User: The target is a transcriptional regulator from Bradyrhizobium: MAADDPDFASWLPVIGKSLAYLCMADAIKHDPDRFKETLPRVDFLEALGLSHEDASKAAGSTPGSVRVLKFNRDKKAKNGKKGSKKARASR

The starting binder is this nanobody: QVQLVESGGGLVQAGDSLRLSCAASGRTGSLVEMGWFRQAPGKERERVASIDGSAGITDYADSVKGRFTISRDNAKRTLYLQMNTLKPEDTAVYYCAATDFFDREYWGQGTQVTVSS

In silico complex, binder last:
Amino acid sequence: MAADDPDFASWLPVIGKSLAYLCMADAIKHDPDRFKETLPRVDFLEALGLSHEDASKAAGSTPGSVRVLKFNRDKKAKNGKKGSKKARASR
Amino acid sequence: QVQLVESGGGLVQAGDSLRLSCAASGRTGSLVEMGWFRQAPGKERERVASIDGSAGITDYADSVKGRFTISRDNAKRTLYLQMNTLKPEDTAVYYCAATDFFDREYWGQGTQVTVSS
Repeated sequence: MAADDPDFASWLPVIGKSLAYLCMADAIKHDPDRFKETLPRVDFLEALGLSHEDASKAAGSTPGSVRVLKFNRDKKAKNGKKGSKKARASR
Repeated sequence: QVQLVESGGGLVQAGDSLRLSCAASGRTGSLVEMGWFRQAPGKERERVASIDGSAGITDYADSVKGRFTISRDNAKRTLYLQMNTLKPEDTAVYYCAATDFFDREYWGQGTQVTVSS
């Protein structure tokens, strides 16, 4: 029964998620150019300590979508830039 | 908090096209994903298409790829499903659905789509 009852520790994730949501809203308000895209939002939230799942959702996206965005960013930054100039035009 | 209202359903012939609309109202700023589901009589409800809230990445069930297109107009807070090359097996009640940051789900009342041979 004691393990089934809420305690202070069970509220910490709820508080953390709520603060992260508010922090994201405040960050967008103060720096809208930086945070108009999804990945800068996710990077900001992960730096605060949020999991990939929670950071993706607080950024207004889904973990699956963010995974795709990160994959594309990593390929573009690594070796696709020179070879993908024409691909950029076709996107 | 979030209300979803579908429109655009009806009776059409196989091969025809139809566009469904879903008007969203209320606190839509917390939505992370929207999509279309459908349920045919005697079958489980299945996901048809989805679109991500901020990134706009789409996903489709294999049975509708190449025929259906999900899109949205953020200014009108409206989600669309363009259904081309309709088949009798597309006959179902189509539901608009959304999920917010807190994992709450919102559902419309559904709109009937009937495709006759």

How does it sit on the target?

Reply: Every structure and outcome here is computed, not measured. Numbering is sequential along each chain, with no antibody scheme.

In CDR2, D52 and S54 hydrogen-bond to the target stretch from A59 to S65, S54 also reaches target T38, and I57 lies against the helix bearing target V68 and L69. In CDR1, V32 touches target K57 and G60, and E33 touches target T62. In CDR3, F101 rests among target K17, Y21, K57 and A58, while D103 forms a salt bridge with target K57.

User: Binder D52 hydrogen-bonds to target S61, S65 and the T62 backbone. Is D to Y at position 52 harmful or helpful?

Reply: Very harmful, the prediction suggests. No reliable pose emerges. A bulky ring probably cannot fit where the short carboxylate gathers hydrogen bonds.

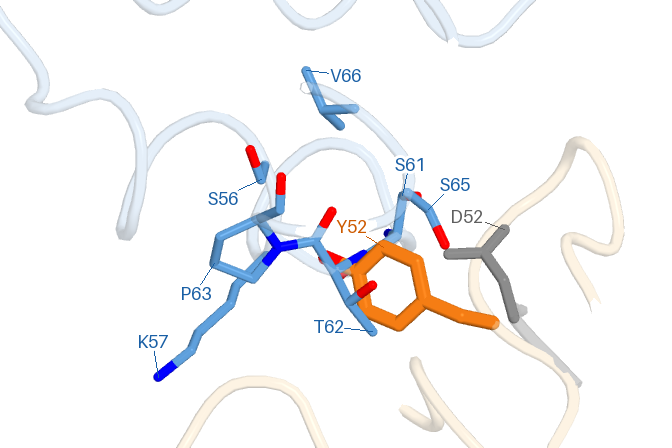
D to Y at position 52, overlaid on the earlier pose, with the old side chain gray, the new one orange and target residues, including S61, T62 and S65, blue. Each close-up shows one of several predicted models, with close polar atoms joined by dashes; the text goes by what most predictions agree on, which may be fewer bonds.

User: Binder I57 touches target S65, V68 and L69, and binder D103 pairs with target K57. Which binds more tightly, the starting design or a variant with I to F at position 57 and D to K at position 103?

Reply: The starting design, by a wide predicted margin. The variant cannot be placed confidently. Lysine could repel target K57 and phenylalanine could crowd the helix, but their effects cannot be separated.

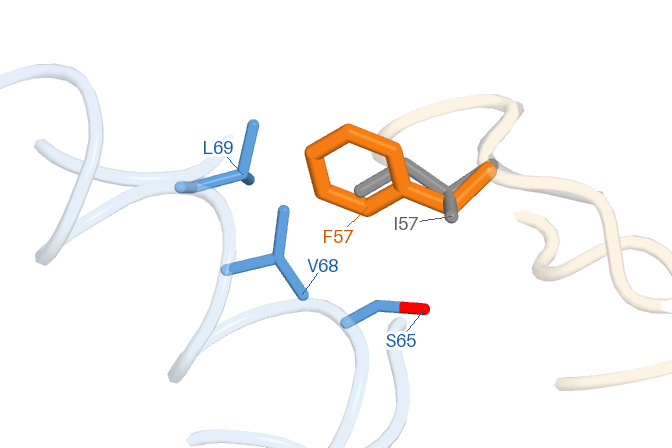
I to F at position 57, overlaid on the earlier pose beside target S65, V68 and L69.

User: Binder A55 only grazes target T38, S61 and L69. Is A to G at position 55 bad news for binding?

Reply: Yes, it is predicted to be, and the pose becomes uncertain. Such slight contacts hardly explain this; glycine may loosen the loop.

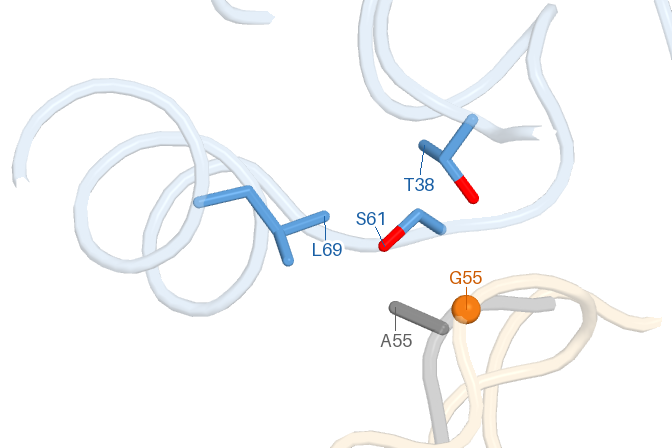
A to G at position 55, near target T38, S61 and L69.

User: Does I to Y at position 57, where isoleucine meets target S65, V68 and L69, favor or disfavor binding?

Reply: It disfavors predicted binding, leaving no dependable pose. This largely nonpolar patch may suit a compact aliphatic group better than a long, polar-tipped ring.

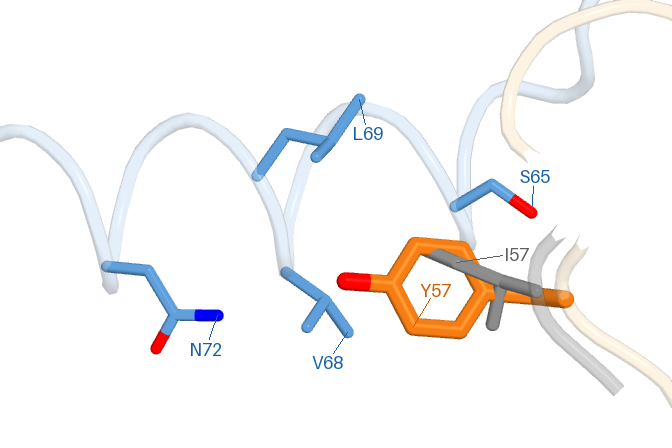
I to Y at position 57, with target S65, V68, L69 and N72.

User: Binder V32 touches target K57 and G60, while binder D52 bonds to target S61, T62 and S65. Rate V to N at position 32 with D to S at position 52: helps, hurts or neutral?

Reply: Hurts badly in the prediction, with no clear placement. Lost nonpolar packing, the lost carboxylate or both could be responsible.

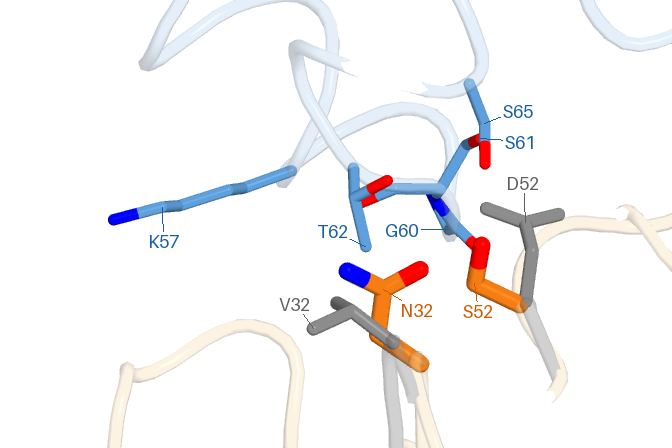
V to N at position 32 and D to S at position 52, overlaid on the earlier pose near target K57, G60, S61 and S65.

User: Is I to R at position 57, replacing the isoleucine against target S65, V68 and L69, harmful or helpful?

Reply: Harmful, going by the prediction, and the pose is unresolved. Like tyrosine, arginine is larger and more polar than isoleucine, probably a poor match for this patch.

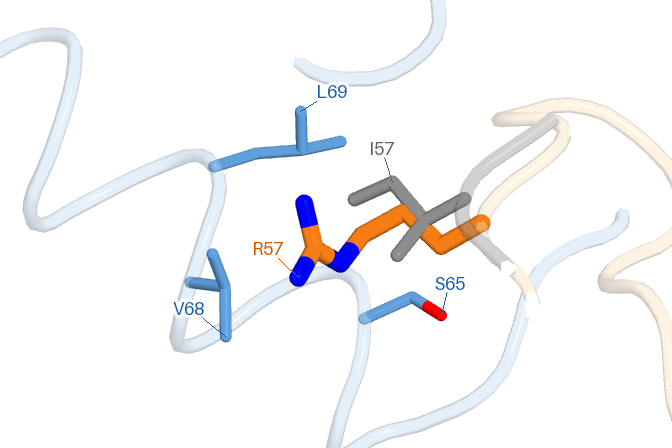
I to R at position 57, beside target S65, V68 and L69.

User: Binder S54 bonds to target T38 and the A59 and G60 backbone; binder A55 brushes target T38, S61 and L69. Compare S to N at position 54 plus A to S at position 55 with the start: which binds more tightly?

Reply: The variant is predicted to, and it becomes the working design. N54 keeps the bond to target T38 and the backbone pairing with G60, but loses serine's side-chain bonds to the target backbone. The S55 backbone bonds to target S61, and binder D52 gains a bond to target T62. The loop may seat better, though neither edit can be credited alone.

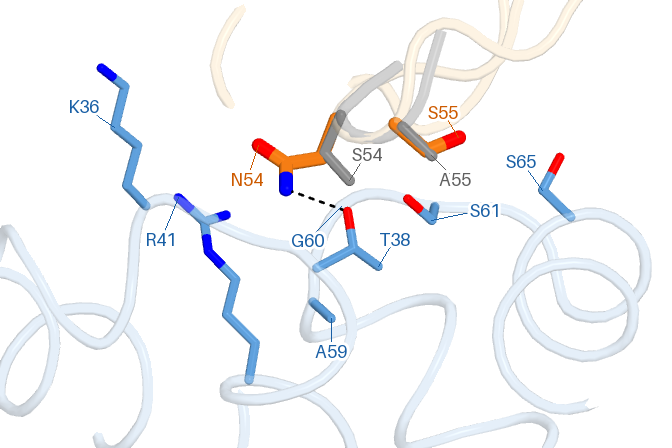
S to N at position 54 and A to S at position 55, with target T38, G60 and S61.

User: Binder D52 now bonds to the side chains of target S61, T62 and S65. Is D to P at position 52 bad news?

Reply: Yes, predicted binding weakens. Proline merely rests on target S61. Binder G53 gains a backbone bond to target G60, and binder S55 bonds to target E37 and the T38 backbone, but these apparently cannot replace aspartate's network.

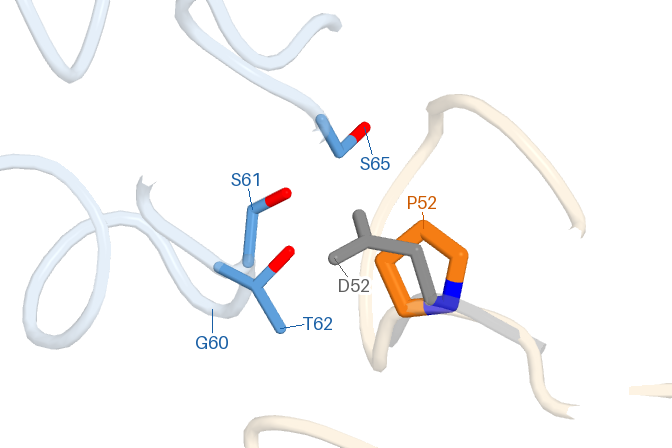
D to P at position 52, near target G60, S61, T62 and S65.

User: Binder V32 lies against target K57, G60 and S61. Does V to T at position 32 favor or disfavor binding?

Reply: It does neither, as modelled, so valine stays. Threonine touches the same residues, probably because it shares valine's branched shape.

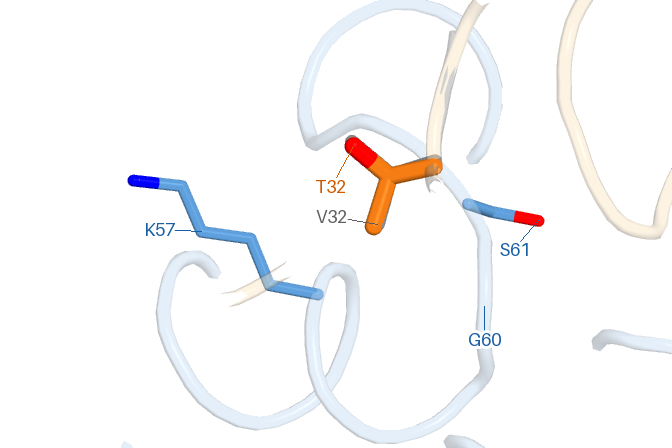
V to T at position 32, with target K57, G60 and S61.

User: For the same valine, touching target K57, G60 and S61, rate V to I at position 32.

Reply: It helps predicted binding and joins the working design. I32 keeps those contacts and reaches target T62. It seems to preserve valine's branching near the backbone while filling more space with its extra carbon.

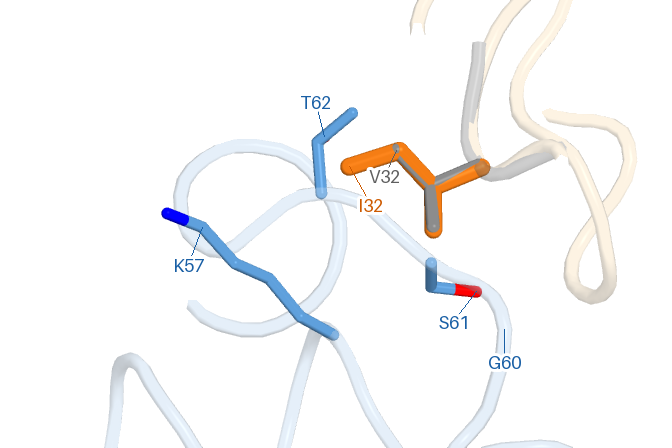
V to I at position 32, with target K57, G60, S61 and T62.

User: In the working design, N54 bonds to target T38, R41 and the backbones of K36 and G60. Is N to D at position 54 harmful or helpful?

Reply: Very harmful, by prediction, with no trustworthy pose. Target R41 might seem to welcome an acid, but aspartate lacks the amide's hydrogen-bond donor and may be repelled by backbone oxygens or target E37.

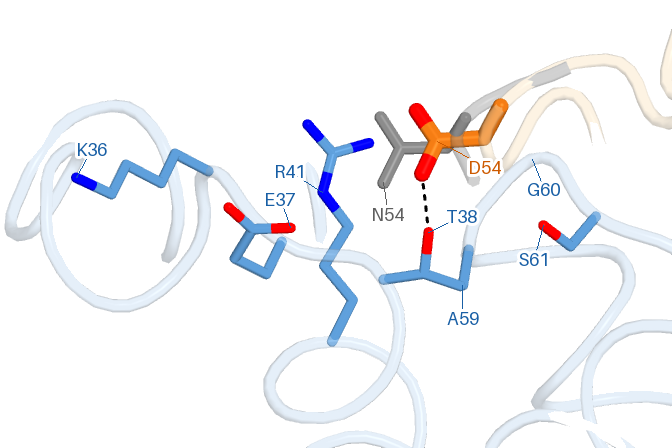
N to D at position 54, among target K36, E37, T38, R41 and G60.

User: Binder I32 contacts target K57, G60, S61 and T62. Which binds more tightly, the working design or the variant with I to L at position 32?

Reply: The working design is expected to. Leucine retains target K57 and G60 but loses S61 and T62. The isomers are equal in size, so the branch position likely matters.

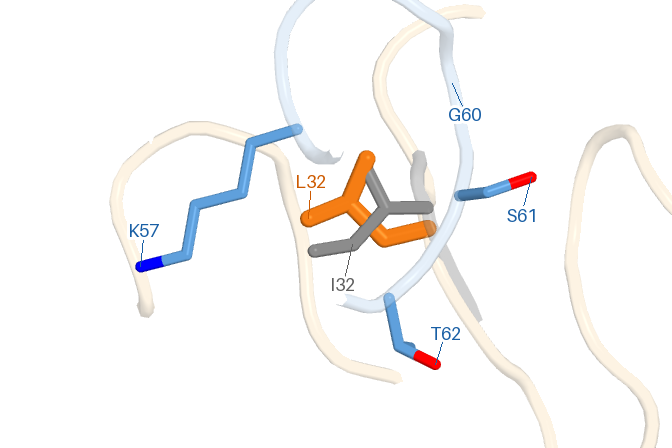
I to L at position 32, beside target K57, G60, S61 and T62.

User: Binder E33 touches target T62, and the binder's S55 backbone bonds to target T38 and S61. Is E to L at position 33 with S to T at position 55 bad news?

Reply: Yes, very bad news for predicted binding, and no convincing pose remains. Leucine removes a charge and threonine may crowd the turn, but either could be the cause.

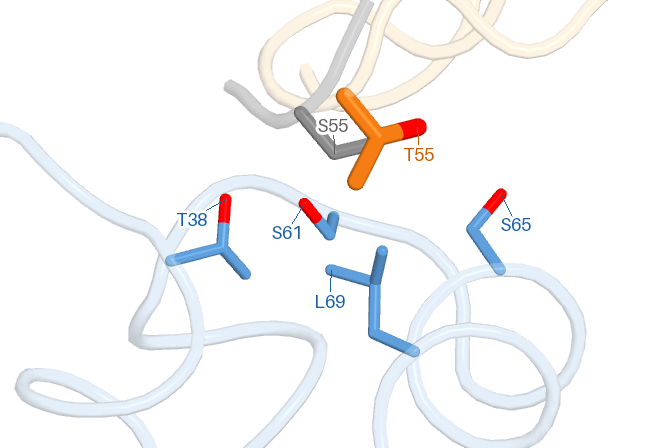
S to T at position 55, near target T38, S61, S65 and L69.

User: Binder F101 nestles against target K17, Y21, K57 and A58. Does F to P at position 101 favor or disfavor binding?

Reply: It strongly disfavors computed binding, leaving the placement uncertain. Proline removes the broad aromatic surface and may also bend CDR3.

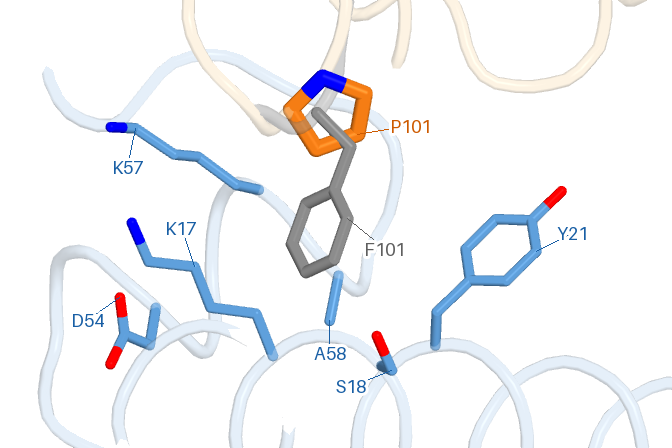
F to P at position 101, overlaid on the earlier pose near target K17, Y21, K57 and A58.

User: Rate F to E at position 101, replacing that same ring among target K17, Y21, K57 and A58.

Reply: Hurts greatly, as predicted, with no settled pose. Despite their positive tips, the lysines probably present their hydrocarbon stems here, making a site with target Y21 that suits a ring over a charge.

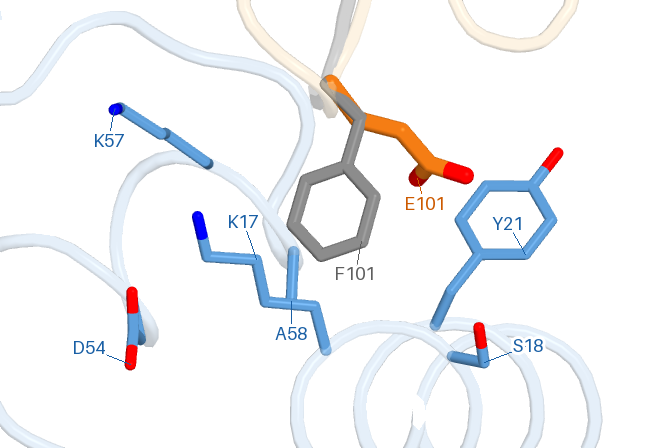
F to E at position 101, overlaid on the earlier pose near target K17, Y21, K57 and A58.

User: Is I to G at position 32, where isoleucine meets target K57, G60, S61 and T62, harmful or helpful?

Reply: Severely harmful, the prediction indicates, and the binder has no assured position. Without a side chain, glycine presumably leaves a gap against the target loop.

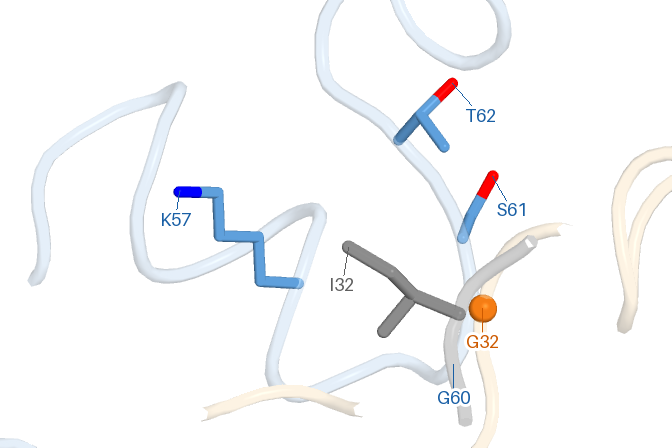
I to G at position 32, with target K57, G60, S61 and T62.

User: Binder F102 leans on target K17. Which binds more tightly, the working design or the variant with F to M at position 102?

Reply: The variant, according to the prediction, so it becomes the working design. M102 keeps target K17 and adds V14. Its flexible, nonpolar chain may follow the helix surface better than a rigid ring.

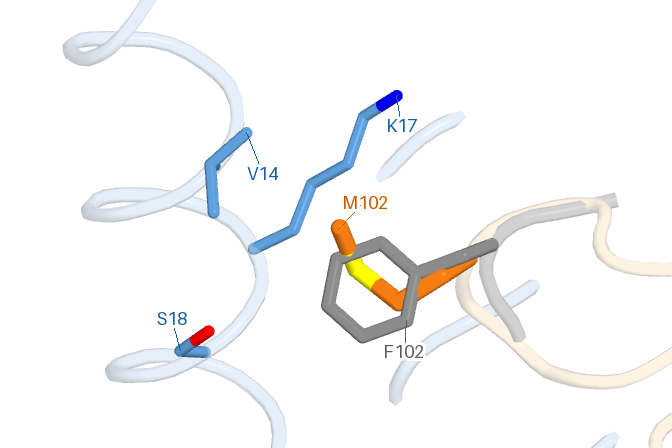
F to M at position 102, beside target V14, K17 and S18.

User: Binder F101 now touches target K17, Y21 and K57. Is F to L at position 101 bad news?

Reply: Yes, predicted binding falls sharply, without a credible pose. Taken with proline and glutamate, this suggests that the site needs the ring's size and flatness, beyond simple hydrophobicity.

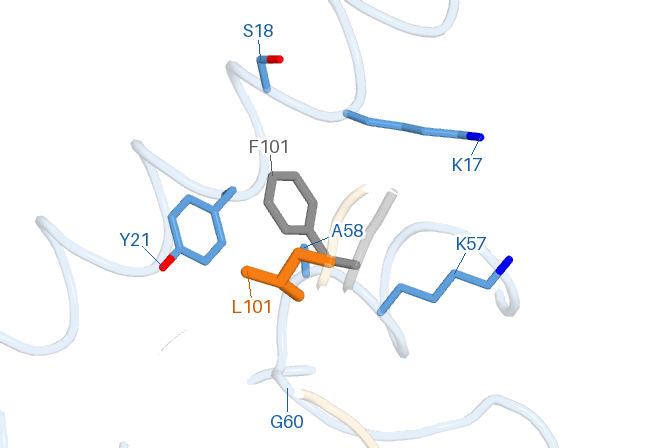
F to L at position 101, overlaid on the earlier pose near target K17, Y21 and K57.

User: Which design is best overall?

Reply: The one combining V to I at position 32, S to N at position 54, A to S at position 55 and F to M at position 102. It has a confidently modelled interface and far better predicted binding than the start.

Its sequence is: QVQLVESGGGLVQAGDSLRLSCAASGRTGSLIEMGWFRQAPGKERERVASIDGNSGITDYADSVKGRFTISRDNAKRTLYLQMNTLKPEDTAVYYCAATDFMDREYWGQGTQVTVSS

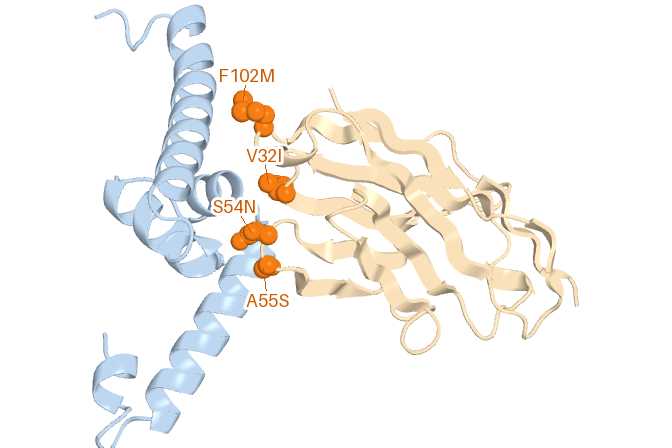
The final complex, with the target pale blue, the binder pale orange and side chains that differ from the start as orange spheres.

User: What does this target want from a binder?

Reply: The predictions favor a compact hydrogen-bond network around target G60 to S65, flanked by well-fitted nonpolar side chains. Binder D52 anchors that network, supported by N54 and S55 together. For packing, they favor isoleucine's branched shape at binder position 32, an aliphatic residue at 57, the phenylalanine ring at 101 and flexible methionine at 102. Binder E33 and D103 keep their contacts with target T62 and K57, though neither is tested alone.

On the binder, they argue against replacing D52 or F101, and against leucine or glycine at 32, aspartate at 54, glycine at 55 and large polar residues at 57. A nearby target lysine or arginine is not reason enough to add an acid: shape and hydrogen-bond partners appear to matter more.